Side-chain substitutions in a minibinder against a Micrococcaceae ATPase

The target was an ATPase from Micrococcaceae, or possibly one domain of it: MDTGKQDAIEATIDIDATAEAVWKLVSEPGWFINGGAITTHRIETNGAFSTVHDAIYGTFEFETVTLDAPRYAAFRSLGGDEWDDPIPNTLVEFWVEDTHSGAIRLRVAESGFAAFSEEDHARVINTNTQAWDAEMLAAQRHLSGK

The starting design was an 84-residue minibinder: SLSLQEEIERIIVALAKYHKLMGERIVNQAIEEILRVAREKGYSRDEVAEGVRRAAAKLRESKKPPIRWLAENVEKELLARLAQ

This is the structural model for those sequences.
């Protein structure tokens, strides 16, 4: 039954960087839109809404829900209706946490997948789980020593 | 019903919808789905190679960048695997 569908994906990584450096990255809407290496984007912002343009992957819409610097950021990833079948929105949350070692722990959760069709749910869970692991590594590589 | 070419097109278009976290991972998932269809319906390696070539040629004309990108990379990687 649909009530048993996974709603969220989580990933975590420890980064040898300051909380402020990690925050600067993860507070940018769509920082994770890339092929596994952090890149810069053209971003057009109007109020809480940002349009993120990537030269390879296209255009993405986000609503900034919360920015609690330097510890917590939340964005609504807008699926949009430009496709034949509209894509549901998801919520993407980042936590920037101290650790006992002095490293910074970056956590991500993307949620809202229970609203996806059965076919789309399997695809998006599989792709986004692997992709979040890769983006956490990309963030670590990008930020280390900062 | 659907030809192999049409099945491949459908898989690529469906996966391109989730292109926000694109990369080699979504290419591999598309390939896995294509090969599953091929096994289930008894298509040969040569038929898969021709099917993906035709699907990519058609999808290269898409107005949506994620479809063009995914089609090109699925074709390249799948043909490389089939040649091994």
């Amino acid at each position: 039954m649909d009530t048993g569908k996974q709603d969220a994906i989580e990933a975590t990584i420890d980064i040898d960087a300051t909380a402020e450096a990690v925050w600067k990255l993860v507070s940018e809407p769509g920082w994770f839109i890339n092929g596994g290496a952090i890149t810069t984007h053209r971003i057009e912002t109007n109020g809480a809404f940002s349009t993120v343009h990537d030269a390879i992957y296209g255009t993405f819409e986000f609503e900034t829900v919360t920015l609690d610097a330097p510890r917590y950021a939340a964005f609504r990833s807008l699926g949009g209706d430009e496709w034949d079948d509209p894509i549901p929105n998801t919520l993407v949350e980042f936590w920037v946490e101290d650790t006992h070692s002095g490293a910074i722990r970056l956590r991500v959760a993307e949620s809202g997948f229970a609203a996806f069709s059965e076919e789309d749910h399997a695809r998006v869970i599989n792709t986004n789980t692997q992709a979040w692991d890769a983006e956490m590594l990309a963030a670590q590589r990008h930020l280390s020593g900062k | 019903s659907l030809s192999l070419q049409e099945e491949i097109e459908r898989i690529i278009v469906a996966l391109a919808k989730y292109h926000k976290l694109m990369g080699e991972r979504i290419v591999n998932q598309a390939i896995e789905e294509i090969l599953r269809v091929a096994r289930e319906k008894g298509y040969s390696r040569d038929e898969v190679a021709e099917g993906v070539r035709r699907a990519a040629a058609k999808l290269r004309e898409s107005k949506k960048p994620p479809i063009r990108w995914l089609a090109e990379n699925v074709e390249k990687e799948l043909l490389a695997r089939l040649a091994q």

The site included a helical stretch of the target from E119 to E135, strand residues such as F60 and S77, and loops carrying F32, Y57, W83 and F116. The binder faced it with helices 1, 2 and 4 and their adjoining loops. All structures were modelled, not measured, so every effect on binding is a prediction. Each mutant was made from the best design so far and compared with it.

1. I67W enlarged a residue in binder helix 4 that rested against target W83. Predicted binding weakened relative to the starting design, which was retained. The mutant could not be placed reliably on the target, so its contacts were unknown. The indole may have been too bulky for the space that isoleucine occupied.

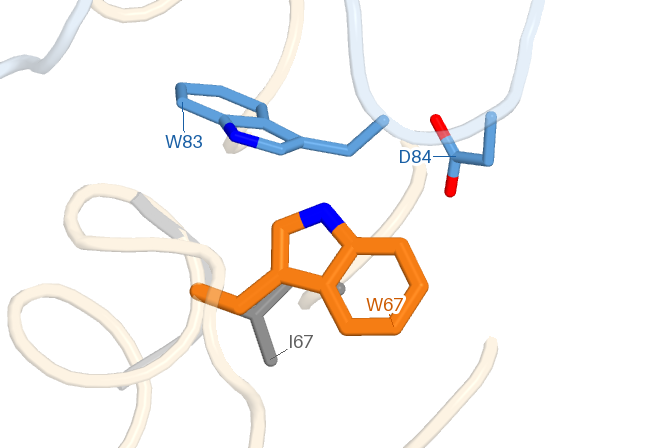
Binder substitution I67W beside target W83 and D84, with the old side chain in gray, the new one in orange and target residues in blue. Dashes in these pictures mark polar contacts in a single prediction; the description keeps to bonds found in a majority of the models.

2. L21E put a carboxylate in the loop after binder helix 1, where leucine lay among target F32, N128, A131 and W132. Predicted affinity worsened, and leucine stayed. No dependable model of the complex emerged, but burying a charge among largely nonpolar neighbours would probably cost hydration with little in return.

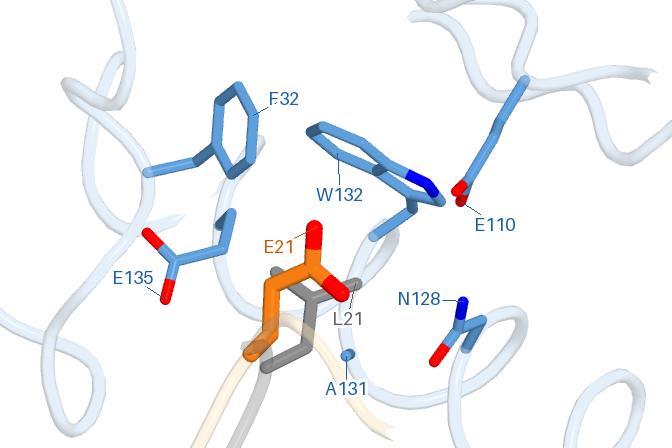
Binder substitution L21E with target F32, N128, A131 and W132.

3. K17G removed a helix 1 side chain that lay against target W83 and I87 and formed a salt bridge with target D120. With glycine introduced, binding was expected to weaken, and the substitution was set aside. The bound arrangement was uncertain. The loss of packing and charge pairing could have contributed, as could glycine's tendency to destabilize helices.

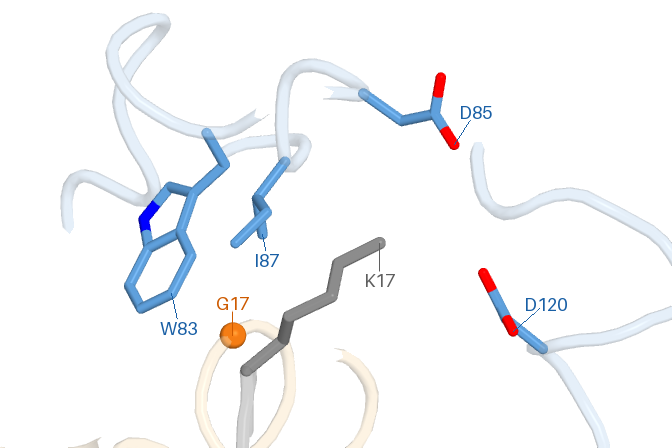
Binder substitution K17G with target W83, D85, I87 and D120.

4. A16I added bulk to a helix 1 residue that only grazed target W83. Predicted binding was essentially unchanged, and alanine was kept. The isoleucine settled against target W83, while binder H19 traded target F60 for T127. Binder K20 gained a hydrogen bond to target S77, and binder P66 met target Y57. These added contacts brought no evident advantage.

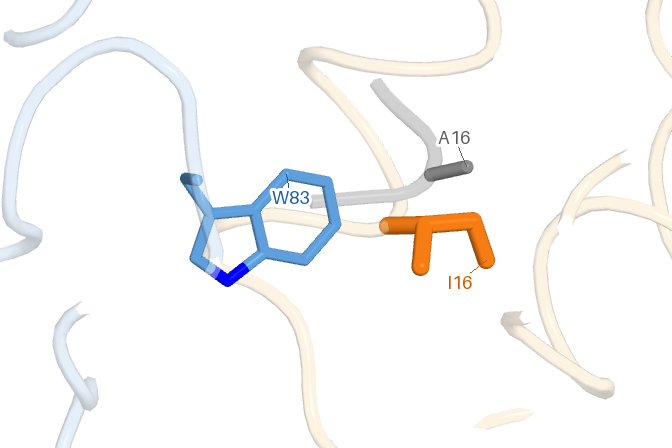
Binder substitution A16I beside target W83.

5. R25A shortened a helix 2 residue that leaned on target Q130 and A131. Predicted affinity improved greatly, and this mutant became the best design so far. Alanine still touched target Q130. Elsewhere, binder K20 gained a hydrogen bond to target S77, and binder R10 lost its salt bridge with target E119. The arginine had made no salt bridge with the target, so a methyl group may have fitted against the target helix without the cost of confining a long, charged chain.

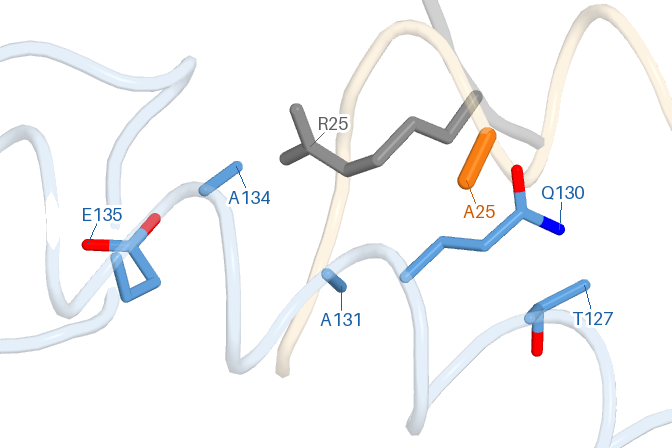
Binder substitution R25A with target T127, Q130, A131 and their neighbours.

6. L21V and M22Y altered adjacent loop residues, the leucine contacting target F32, N128, A131 and W132 and the methionine contacting target Y57. With both introduced, binding was predicted to weaken sharply, and neither was kept. Valine touched target A131, W132 and E135 but no longer F32 or N128, while tyrosine stayed against target Y57. The shorter valine probably filled the pocket less well, although its effect could not be separated from that of the tyrosine.

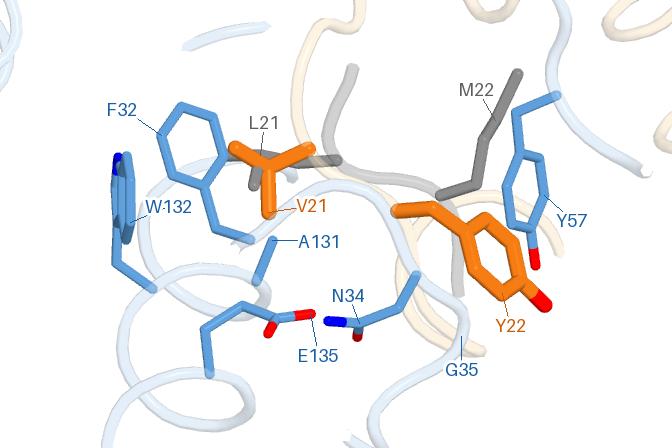
Binder substitutions L21V and M22Y with target F32, Y57, A131, W132 and E135.

7. E33F replaced the helix 2 glutamate that formed a salt bridge with target R123. Computed binding was much weaker than for the best design so far, so glutamate remained. Phenylalanine lay against target R123, and binder Q29 gained a hydrogen bond to target Q130. However, binder L15 lost its packing with target R123, as did binder A25 with target Q130. An aromatic ring was apparently a poor replacement for an opposite charge beside this arginine.

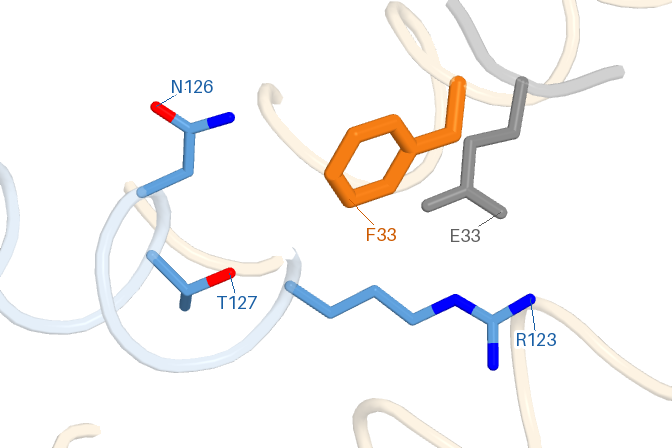
Binder substitution E33F with target R123, N126 and T127.

8. H19N and E33R changed a loop histidine with no persistent target contact and the glutamate paired with target R123. Predicted affinity worsened markedly, and the pair was discarded. The modelling gave no trustworthy placement for this mutant. Arginine at binder position 33 might have turned an attraction into a repulsion, but the asparagine could also have contributed.

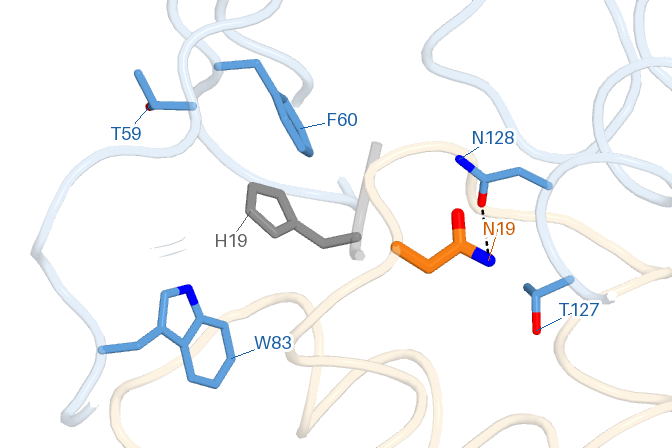
Binder substitution H19N, one of the pair, with target T59, F60, W83, T127 and N128.

9. Y18L replaced a helix 1 tyrosine that contacted target F116 and D120 and was hydrogen-bonded to the latter. With leucine introduced, binding was expected to stay about the same, and the best design so far was unchanged. Leucine gave up the hydrogen bond but nestled among target I87, F116, D120, R123 and V124. Binder K17 gained a hydrogen bond to the backbone of target D85, and binder A25 reached target T127. Broader packing may have offset the lost bond.

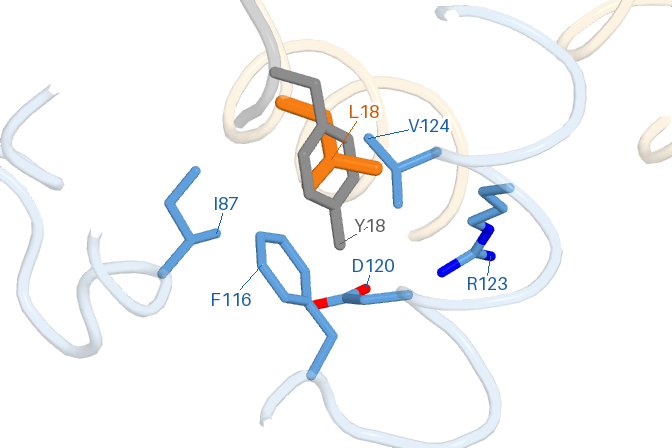
Binder substitution Y18L with target I87, F116, D120, R123 and V124.

10. W69Q exchanged the helix 4 tryptophan lying on target I56 and Y57 for a smaller, polar residue. Predicted binding weakened relative to the best design so far, and tryptophan was retained. Glutamine touched target I56 and formed a hydrogen bond to its backbone, but lost the contact with target Y57. The new bond seemed to be worth less than the broad aromatic surface it replaced.

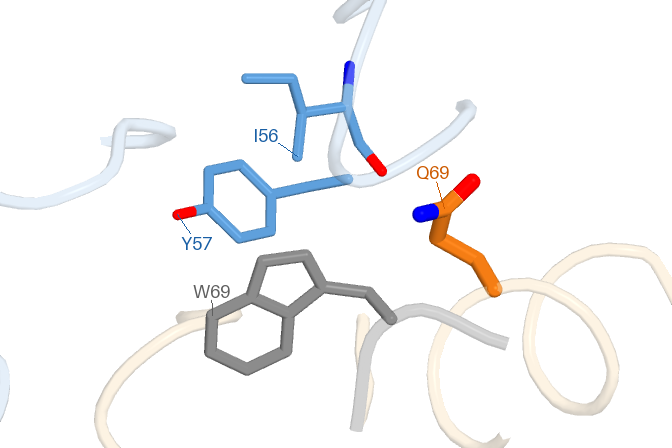
Binder substitution W69Q with target I56 and Y57.

11. H19T placed a short, branched residue in the binder loop, where histidine had no lasting partner on the target. Predicted affinity worsened greatly, and the mutant was set aside. Threonine merely brushed target F60. The contacts did not explain so large a loss, though a change in the loop's preferred shape was one possibility.

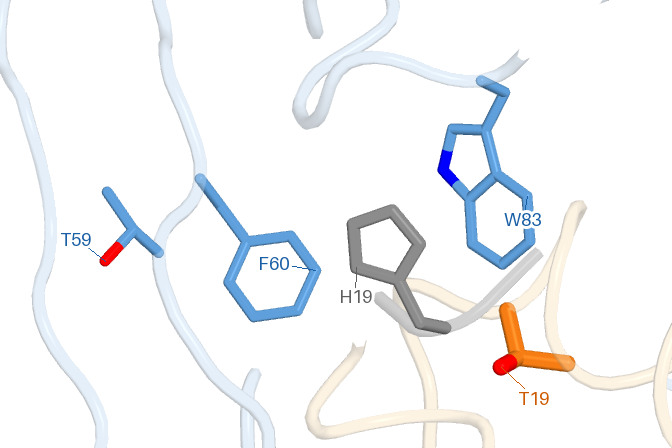
Binder substitution H19T with target T59, F60 and W83.

12. H19T and P66R combined that same loop substitution with replacement of a helix 4 proline that only skimmed target Y57. With both introduced, binding was predicted to improve, and the pair was carried forward alongside R25A. Arginine lay against target Y57 and F60, and threonine now met target T127. Binder A14 and A25 also gained contact with target R123 and A131, respectively. Since H19T alone had fared badly, P66R made the difference in this background, perhaps because arginine's long chain and flat, charged tip suit aromatic surfaces. P66R was not tested alone, so whether threonine helped remained unknown.

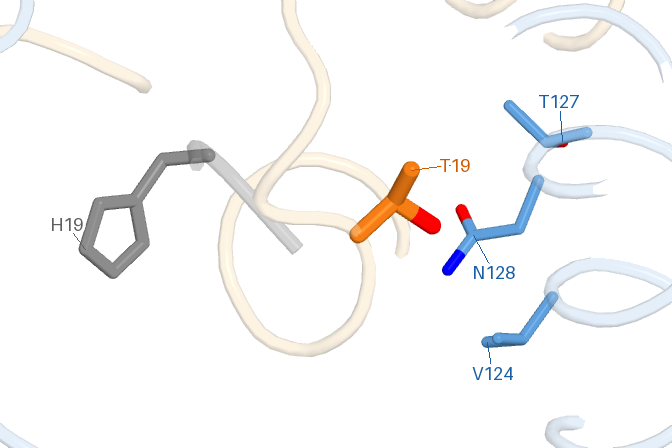
Binder substitution H19T with target V124, T127 and N128, the previous binder overlaid on the new pose.

13. A25N introduced an amide where the helix 2 alanine sat against target Q130 and A131. Modelled binding weakened relative to the best design so far, and alanine stayed. Asparagine kept both contacts and added a hydrogen bond to the backbone of target T127. A salt bridge formed between binder K64 and target E82, while one between binder K17 and target D85 was lost. Alanine had now outperformed both arginine and asparagine, suggesting that this position suited a small, nonpolar side chain.

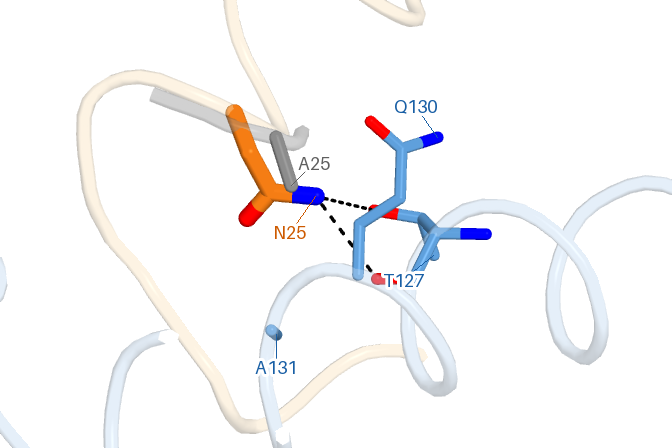
Binder substitution A25N with target T127, Q130 and A131.

14. G23S added a side chain to a loop residue in faint contact with target G35. Predicted affinity worsened, and glycine was kept. Serine scarcely reached target A131, and binder A14, T19 and A25 lost their respective contacts with target R123, T127 and A131. Glycine permits backbone angles that other residues disfavor, so serine may have reshaped the loop and shifted its neighbours.

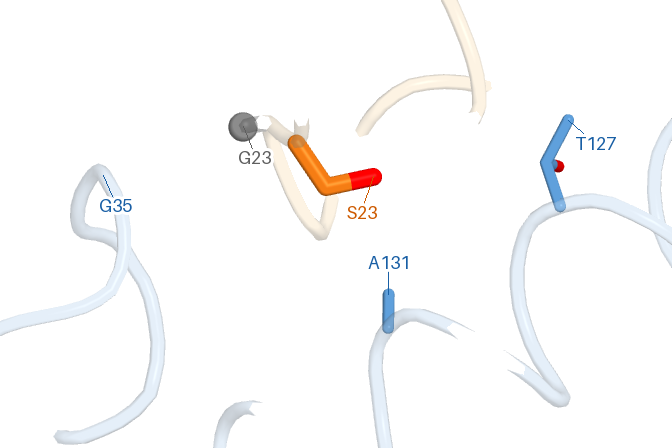
Binder substitution G23S with target G35, T127 and A131.

15. K20G removed a loop lysine that lay along target F60 and formed hydrogen bonds to target S77 and the backbone of target L78. With glycine introduced, binding was expected to weaken, and lysine was retained. Glycine made only glancing contact with target F32, I33, N34 and F60. Binder R66 gained a hydrogen bond to the backbone of target T59, but binder T19 and A25 parted from target T127 and A131. Lysine probably served twice over, its hydrocarbon stem covering an aromatic ring and its amino group reaching polar partners.

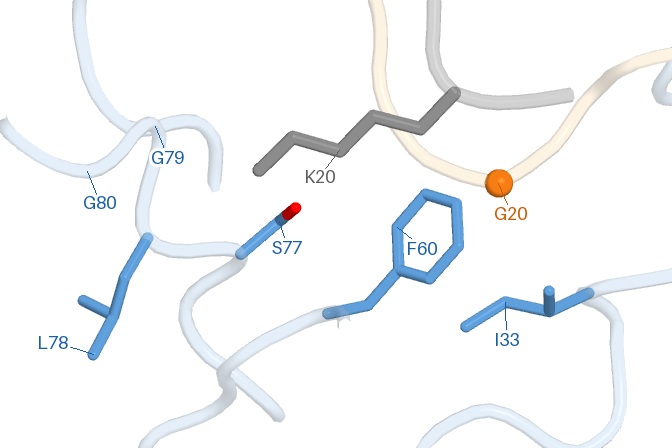
Binder substitution K20G with target I33, F60, S77 and L78.

16. Y18L was made again, now in the binder carrying R25A, H19T and P66R. Here tyrosine touched target I87, F116 and D120, with a hydrogen bond to the aspartate. Predicted binding improved relative to the best design so far, and leucine was adopted. It rested against target F116, D120 and R123. Binder K17 gained a hydrogen bond to the backbone of target D85, and binder K20 reached target F62. Binder T19 exchanged packing against target T127 for a hydrogen bond to target N128, while binder A14 and A25 lost contact with target R123 and A131. The smaller residue may have let the altered loop settle differently, which would fit its neutral effect in the earlier background.

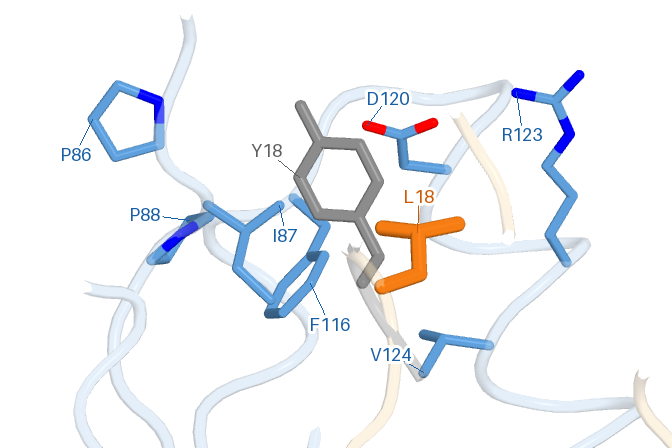
Binder substitution Y18L with target I87, F116, D120, R123 and their neighbours.

17. A14S and L21R changed a helix 1 alanine that grazed target R123 and the loop leucine held among target F32, N128, A131 and W132. Predicted affinity worsened, and neither was kept. Serine remained in marginal contact with target R123. Arginine lay against target F32, A131, W132 and E135, with a salt bridge to target E110 and a hydrogen bond to target N128. The backbone of binder M22 gained a hydrogen bond to target Y57, while binder K20 lost its bond to target S77. The cost of burying a charge may have outweighed the new interactions, although the serine's effect was not isolated.

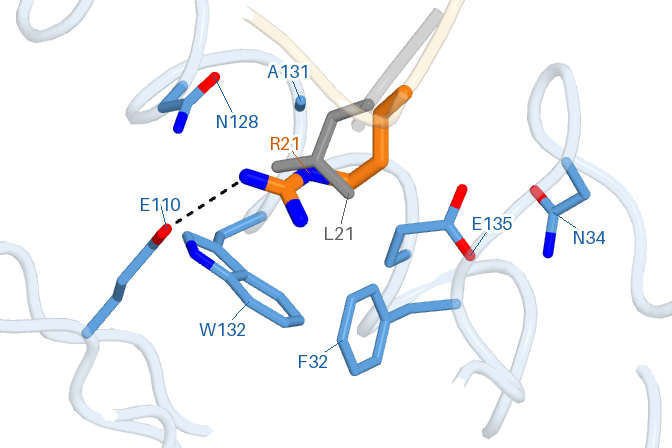
Binder substitution L21R, one of the pair, with target F32, E110, N128, W132 and E135.

The best design overall carried Y18L, H19T, R25A and P66R, and was predicted to bind far better than the starting design, with a confidently modelled interface. Its sequence was: SLSLQEEIERIIVALAKLTKLMGEAIVNQAIEEILRVAREKGYSRDEVAEGVRRAAAKLRESKKPRIRWLAENVEKELLARLAQ

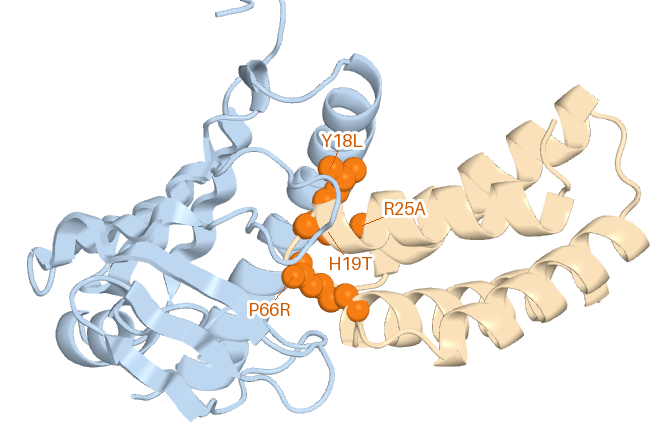
The final complex, with the target in pale blue, the binder in pale orange and the side chains that differ from the start as orange spheres.

The predictions favored a binder whose loop after helix 1 presented lysine at position 20 to target F60, S77 and L78, and leucine at 21 to the pocket around target F32 and W132, with glycine at 23. Along the target helix, they favored a small alanine at binder position 25 and a glutamate at 33 to pair with target R123. The target's aromatic loop residues were best served by binder K17 and I67 against W83, and by binder W69 against Y57. Other preferences depended on context: threonine at binder position 19 was favored only together with arginine at 66, and leucine at 18 surpassed tyrosine only once that pair was present.

The predictions argued against charge at binder position 21, larger polar residues at 25, tryptophan at 67, loss of the acid at 33 or the aromatic ring at 69, and reduction of either lysine at 17 or 20 to glycine. At binder positions 25 and 69, they favored a well-fitting nonpolar side chain over one that added a hydrogen bond.